A histidine on the target's N-terminal loop sat in the thick of the binding site, its backbone paired with one binder strand and its side chain among the binder's own. The target was a Uma2 family endonuclease from a Chloroflexia bacterium, and the binder was a 64-residue miniprotein with four strands and one helix.

Target sequence: MVVVHRIDPATYERLAVHDEYRFVELRDGVLVEKPPVTFRHAGTIDRLARELNIQLDPEAFTVSSNNARLRVGNSYVVPDLVVLPAVVVEAMLERTPDRLAVFDDPVPLVVEVWSPSTGGYDMETKLPLYQARGDREIWRPHPIERTLTTSVRGIDGSYAETIHTVGIVECAALPGVRVDLGRLFG

Starting binder sequence: MKKRREIILILRNKDGKILAALITSGGENYLYPAPGITEEEAKEALADFSKNPDNYTIELKFRR

Folding the sequences together gives this model.
């Protein structure tokens, strides 16, 4: 007999510590593969990470690619890139130095780069999860269209969405961070 | 355009006996208890894995 079964957070976290599961997310209790990325997709992530690391104080912020799990309810998602307050990362490492890196609190910046392997699916399904977490700013670069869509959380909890096609984009949640779209998309 | 692969998870006890398989399909997980294993036993084993991981082995596979 077969049954629909939703995996609880504790079980998922036990699975996810093993290396072979590092690209498995949990979406409302359902296991979902985070598929391998193309070179162009990875290159966009790498260039953004470089710009952020140049501009951010490493004692204040940690930039993480394809590694951190952001939790909301029964969902655990691995963003292409996330900026975390360094104190949060330090506290997590002090408590669980060799355990799965799971973050419950809102973060300043989450990035999801469009890829042909997922199309619009990740943008449509993950964006509400990041918003429900209260993440302060969400960036969705599209390397083929060469656009950056930013979603910025306002005081009332609503998100203001802007599509940028040229020039320099400022990160509202990380004052002083400026990203040139031409450099981002190479 | 690539599609996400299905995930197959095989749960075994210490002796290597398969207790259940879990397969993702169409946005759901489907739990298949092994012959002689009830639905409730399979769910309990998965829950017990989180508390007592050394009593089980889990094998992960991907299929398109």
């Amino acid at each position: 007999m077969v049954v629909v079964h939703r995996i609880d957070p504790a079980t998922y976290e036990r699975l996810a510590v093993h290396d072979e599961y590092r690209f498995v997310e949990l979406r409302d209790g359902v296991l979902v593969e985070k598929p391998p990325v193309t070179f162009r997709h990875a290159g966009t992530i790498d260039r953004l990470a470089r710009e952020l690391n140049i501009q951010l104080d490493p004692e204040a912020f940690t930039v993480s690619s394809n590694n951190a799990r952001l939790r909301v309810g029964n969902s655990y998602v691995v963003p292409d890139l996330v900026v975390l307050p360094a104190v949060v990362v330090e506290a997590m490492l002090e408590r669980t130095p060799d355990r799965l890196a799971v973050f419950d609190d809102p973060v300043p910046l989450v990035v999801e780069v469009w890829s042909p392997s997922t199309g619009g699916y990740d943008m449509e399904t993950k964006l509400p999860l990041y918003q429900a977490r209260g993440d302060r700013e969400i960036w969705r670069p599209h390397p083929i269209e060469r656009t950056l869509t930013t979603s910025v959380r306002g005081i009332d909890g609503s998100y203001a969405e802007t599509i940028h096609t040229v020039g320099i984009v400022e990160c509202a949640a990380l004052p002083g961070v400026r990203v040139d779209l031409g450099r981002l998309f190479g | 355009m690539k599609k996400r692969r299905e995930i197959i998870l095989i749960l075994r006890n210490k002796d290597g006996k398969i207790l259940a398989a879990l397969i993702t399909s169409g946005g759901e997980n489907y739990l298949y208890p092994a012959p002689g294993i009830t639905e409730e036993e399979a769910k309990e084993a998965l829950a017990d894995f989180s508390k007592n991981p050394d009593n089980y082995t889990i094998e992960l596979k991907f299929r398109r």

Binder strand 3 ran along the loop carrying that histidine, His5. The binder's helix met the target helix spanning Ala10 to Leu15, while strands 1 and 4 reached target Tyr21, Val24 and Leu31 through Glu33. All structures and binding effects were computed, not measured.

## Mutant 1

Changing binder Glu28 to Trp and Leu31 to Thr sent computed binding far down. In the starting design, Glu28 formed a salt bridge with target Arg6, while Leu31 paired its backbone with target Val3 and leaned on His5. The mutant could not be placed reliably, so the effect of either strand 3 mutation remained unclear.

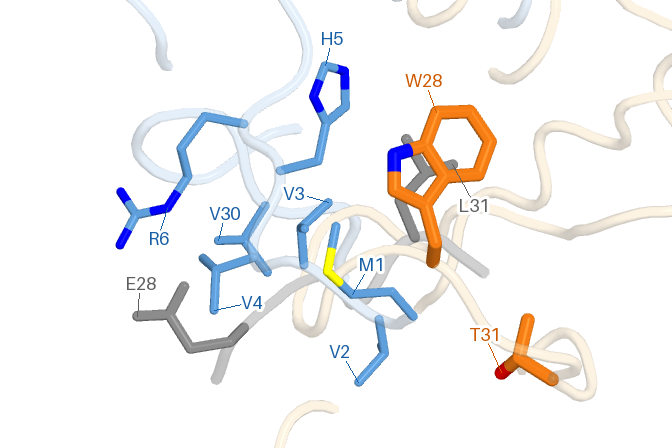
Glu28 to Trp and Leu31 to Thr, overlaid on the earlier pose near target Val3, His5 and Arg6, with old side chains gray, new ones orange and target residues blue. Dashes in these pictures mark polar contacts in a single prediction; some don't hold up in repeat predictions, and the text doesn't count them.

## Mutant 2

With Thr24 to Ala and Ala45 to Ser, the binder came out far ahead in the prediction. Position 24, on strand 2, touched target Leu31 before and after, and helix position 45 had no lasting contact either way. Removing a hydroxyl beside leucine may have helped, though the contacts did not explain the gain. Both mutations were carried forward.

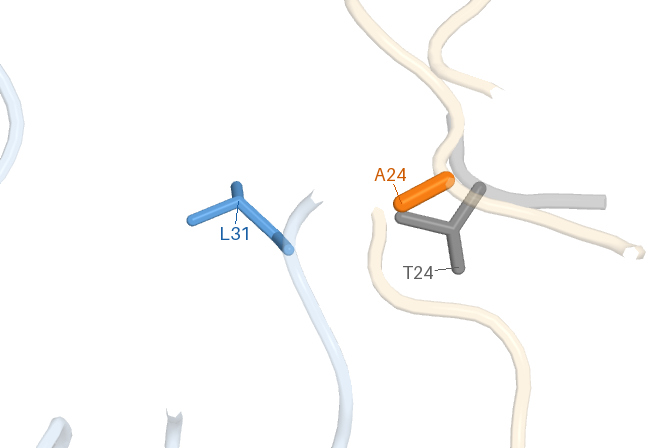
Thr24 to Ala beside target Leu31.

## Mutant 3

Binder Leu31 to Ile with Phe49 to Tyr underperformed the best design so far in silico. Ile31 still met target Val3 and His5, and Tyr49, on the helix, still rested against target Arg14 and Leu15. Altered branching or the added hydroxyl may have fitted less well, but the partners were unchanged.

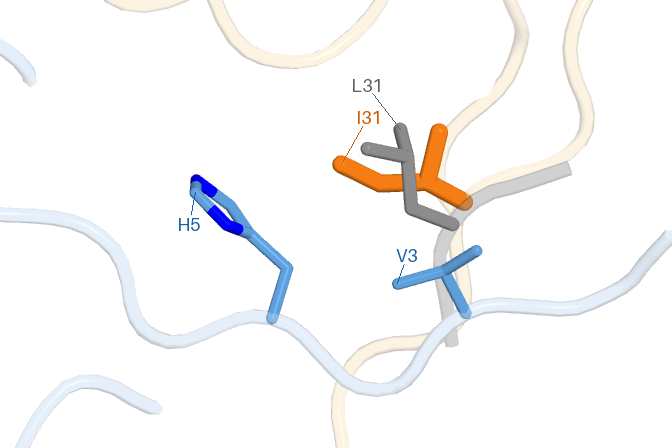
Binder Leu31 to Ile beside target Val3 and His5.

## Mutant 4

Computed binding fell sharply with binder Leu46 to His and Leu60 to Tyr. Helix position 46 went from grazing target His5 to resting against it. On strand 4, Tyr60 kept target Tyr21, adding a backbone hydrogen bond, but traded Glu20 for Leu15. Binder Phe49 and Ile58 both lost target Leu15, suggesting that the larger ring displaced its neighbors.

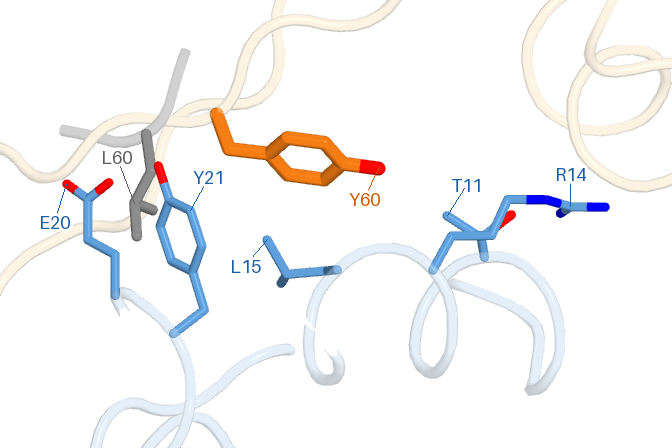
Leu60 to Tyr among target Leu15, Glu20 and Tyr21.

## Mutant 5

Ala47 to Ser and Ser50 to Ala, both on the binder's helix, left computed binding about level and were not kept. Position 47 only brushed the target in either form. Ala50 retained serine's contacts with target Ala10 and Thr11 but lost the backbone hydrogen bond to Arg14, apparently at little cost.

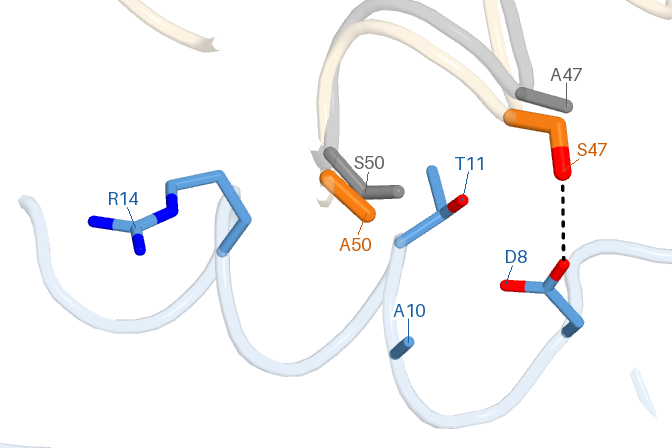
Ser50 to Ala and Ala47 to Ser near target Asp8, Ala10, Thr11 and Arg14.

## Mutant 6

The binder carrying Leu31 to Ala and Ser50 to Arg came out far behind in the prediction. Ala31 kept its backbone pairing with target Val3 but no longer reached His5. Arg50 left target Ala10, Thr11 and Arg14 for Asp8. One side chain was plausibly too short and the other too long, though either could have caused the drop.

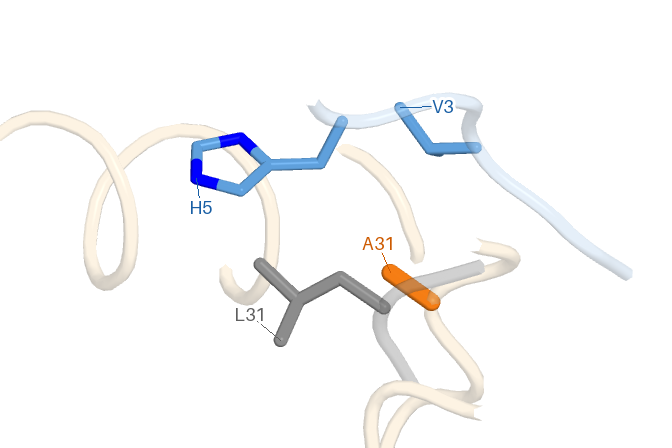
Binder Leu31 to Ala beside target Val3 and His5.

## Mutant 7

Binder Glu28 to Trp and Glu39 to Leu together lowered computed binding. Trp28 gave up the salt bridge with target Arg6 to lie against Val4, and helix position 39 lost its hold on target Val3. Extra hydrophobic surface did not appear to make up for the lost contacts.

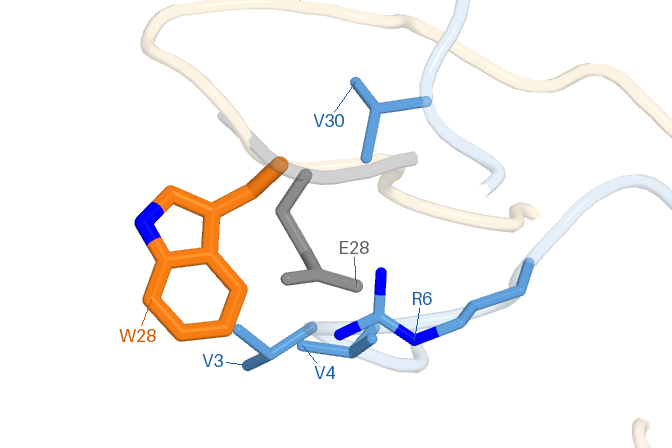
Glu28 to Trp near target Val3, Val4, Arg6 and Val30.

## Mutant 8

After Met1 to Glu and Ile7 to Leu, the binder underperformed in silico. Its first residue stayed at the fringe, near target Ser117. On strand 1, Leu7 met target Val24, Leu31, Val32 and Glu33, just as isoleucine had. The contacts offered no clear cause, although leucine is generally less suited to a strand than a beta-branched residue.

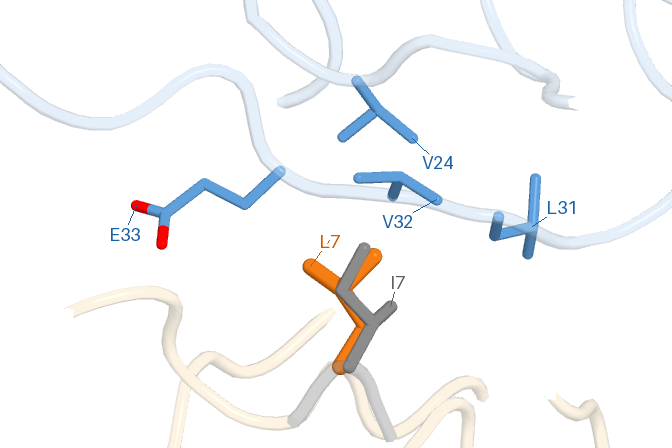
Binder Ile7 to Leu against target Val24, Leu31, Val32 and Glu33.

## Mutant 9

Binder Met1 to Gln with Ser25 to Lys made little difference to the prediction, and neither was retained. Met1 had only skimmed the target, and Gln1 found no steady partner. Position 25, on strand 2, had none before or after, which probably explained the tolerance.

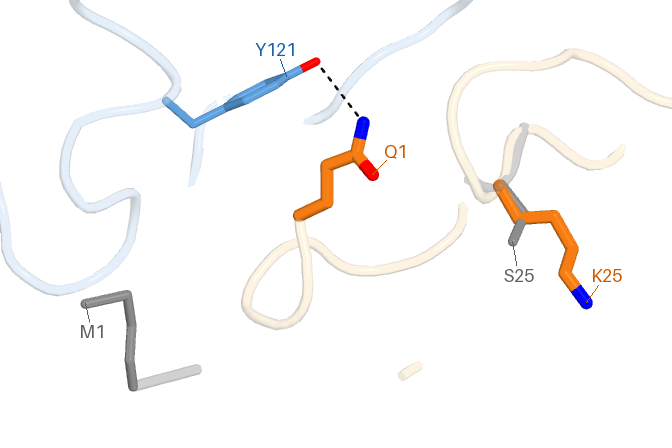
Binder Met1 to Gln and Ser25 to Lys with target Tyr121, the old binder overlaid on the new pose.

## Mutant 10

Computed binding went down with binder Leu31 to Phe and Glu39 to Asn. Phe31 preserved the backbone pairing with target Val3 and the contact with His5, whereas Asn39 hardly reached Val3. That loosened contact, or an awkward fit of the rigid ring, could have been responsible.

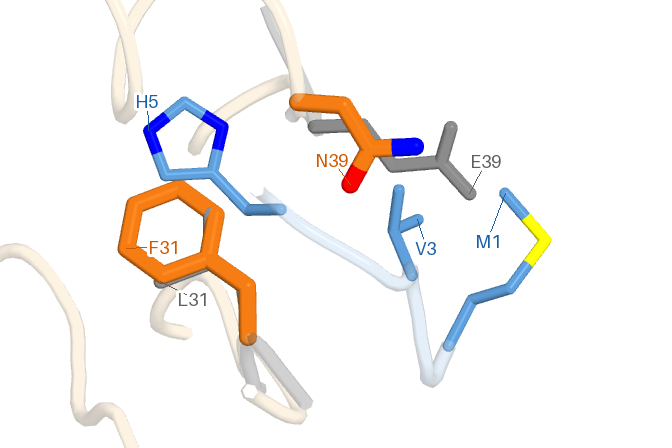
Binder Leu31 to Phe and Glu39 to Asn near target Met1, Val3 and His5.

## Mutant 11

Binder Phe49 to Leu and Leu60 to Ile roughly tied the best design so far in silico and were set aside. Leu49 still covered target Arg14 and Leu15, and Ile60 still covered target Glu20 and Tyr21. Both patches seemed to accept another hydrophobic side chain, with no need for a ring at position 49.

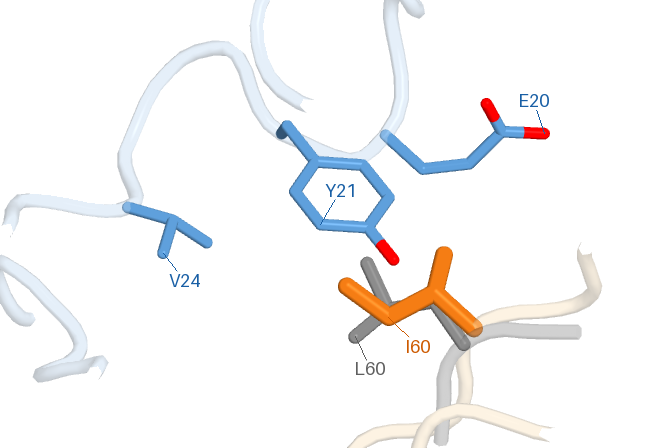
Leu60 to Ile near target Glu20, Tyr21 and Val24.

## Mutant 12

Pairing Arg5 to Tyr with Leu60 to Tyr put the binder far behind in the prediction. Tyr5, in the opening loop, kept the packing and backbone hydrogen bond with target Glu33 but, being uncharged, lost the salt bridge. Tyr60 held target Tyr21 and again lost Glu20. A second large drop cast suspicion on Tyr60, though the missing charge may also have mattered.

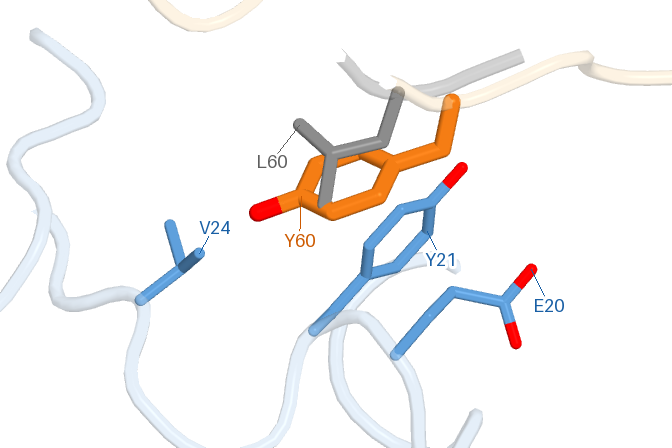
Leu60 to Tyr near target Glu20, Tyr21 and Val24.

## Mutant 13

Binder Glu39 to Val with Ser50 to Ala outperformed the best design so far in silico. Val39 kept target Val3 and added Met1, both nonpolar partners suited to valine. Ala50 retained all of serine's contacts with target Ala10, Thr11 and Arg14. Since Ala50 had appeared in the neutral mutant 5, valine was the likelier contributor, though it was never tested alone. Both mutations were carried forward.

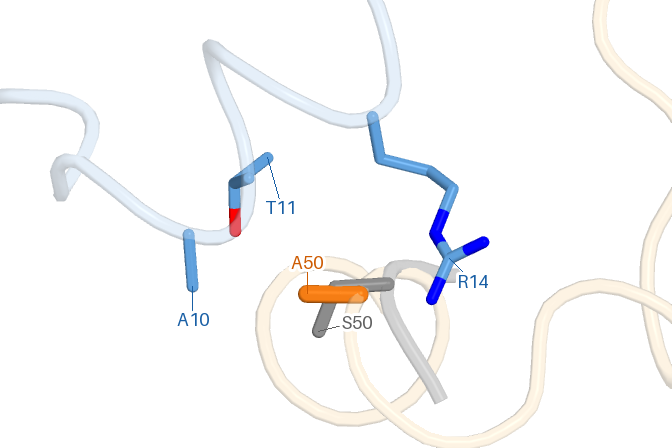
Ser50 to Ala beside target Ala10, Thr11 and Arg14.

## Mutant 14

Lys43 to Phe and Ala50 to Met, on the binder's helix, drove computed binding steeply down. Phe43 stayed on target His5, while Met50 left target Ala10 and stretched to His5 and Ile7. Binder Leu31 lost target His5, and binder Leu22 lost target Ile7, suggesting that the added bulk crowded out existing packing.

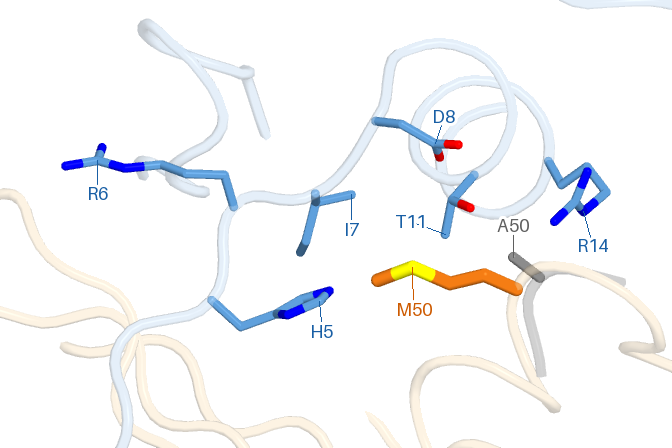
Ala50 to Met near target His5, Ile7, Thr11 and Arg14, the old binder overlaid on the new pose.

## Mutant 15

The prediction scarcely moved with binder Glu28 to Arg and Lys43 to Glu, which were not adopted. Arg28 lost the salt bridge with target Arg6, while Glu43 stayed against target His5 and gained a hydrogen bond to it. Either the effects offset each other or the salt bridge mattered little.

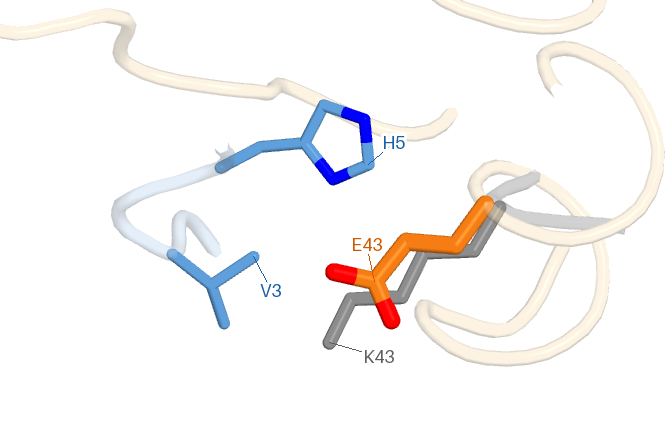
Lys43 to Glu beside target Val3 and His5.

## Mutant 16

With Lys43 to Arg and Pro53 to Leu, the binder came out behind in the prediction. Arg43 added hydrogen bonds to target His5 and the backbone of Val4, and loop position 53 stayed on target Arg14. However, binder Ala50 lost target Thr11. Removing proline's rigidity may have unsettled the adjoining helix end.

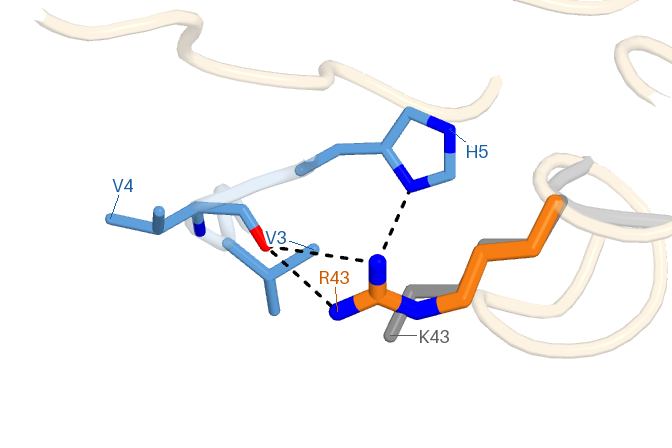
Lys43 to Arg beside target Val3, Val4 and His5.

## Mutant 17

Binder Ile7 to Val and Pro33 to Glu left computed binding essentially unchanged and were not kept. The shorter Val7 held target Leu31 through Glu33 but lost Tyr21 and Val24. On strand 3, binder Glu33 paired its backbone with target Met1, which proline had only grazed, perhaps balancing that loss.

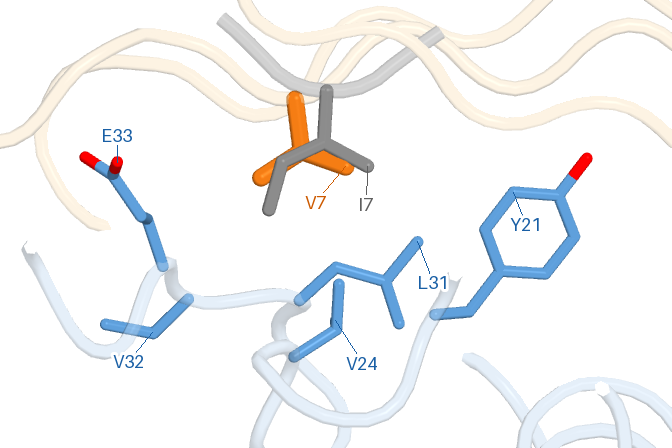
Binder Ile7 to Val near target Tyr21, Val24, Leu31, Val32 and Glu33.

## The final design

Mutant 13 was the best overall and came out far ahead of the start in the prediction. It carried Thr24 to Ala, Glu39 to Val, Ala45 to Ser and Ser50 to Ala.

Final binder sequence: MKKRREIILILRNKDGKILAALIASGGENYLYPAPGITVEEAKESLADFAKNPDNYTIELKFRR

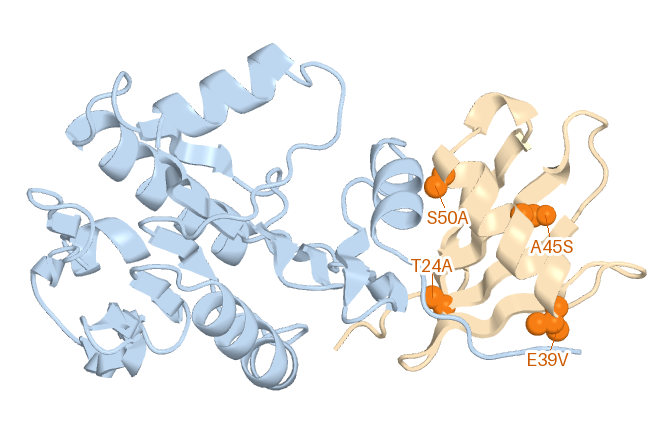
The final complex, with the target pale blue, the binder pale orange and side chains that differ from the start as orange spheres.

## What the target wanted

The modelled interface rested on binder Asn29 and Leu31 pairing with the backbone of target His5 and Val3. Binder Ile7, Phe49, Leu60 and Phe62 supplied hydrophobic packing, and binder Arg4 and Arg5 formed salt bridges with target Asp122 and Glu33.

Because mutations came in pairs, preferences at single binder positions remained inferences. The predictions favored compact side chains: alanine at 24 against target Leu31 (introduced along with Ser45), valine at 39 against target Met1 and Val3, and alanine or serine at 50 against the target helix. They favored leucine at binder position 31, where every replacement belonged to a mutant that fell behind. They tolerated isoleucine or valine at 7, phenylalanine or leucine at 49, and leucine or isoleucine at 60.

The predictions disfavored mutants with a long side chain at 50, tyrosine at 60 or tryptophan at 28, and the one that gave up the charge of Arg5. Overall, they favored keeping the backbone pairing intact and meeting the target's nonpolar patches with side chains just large enough to reach them.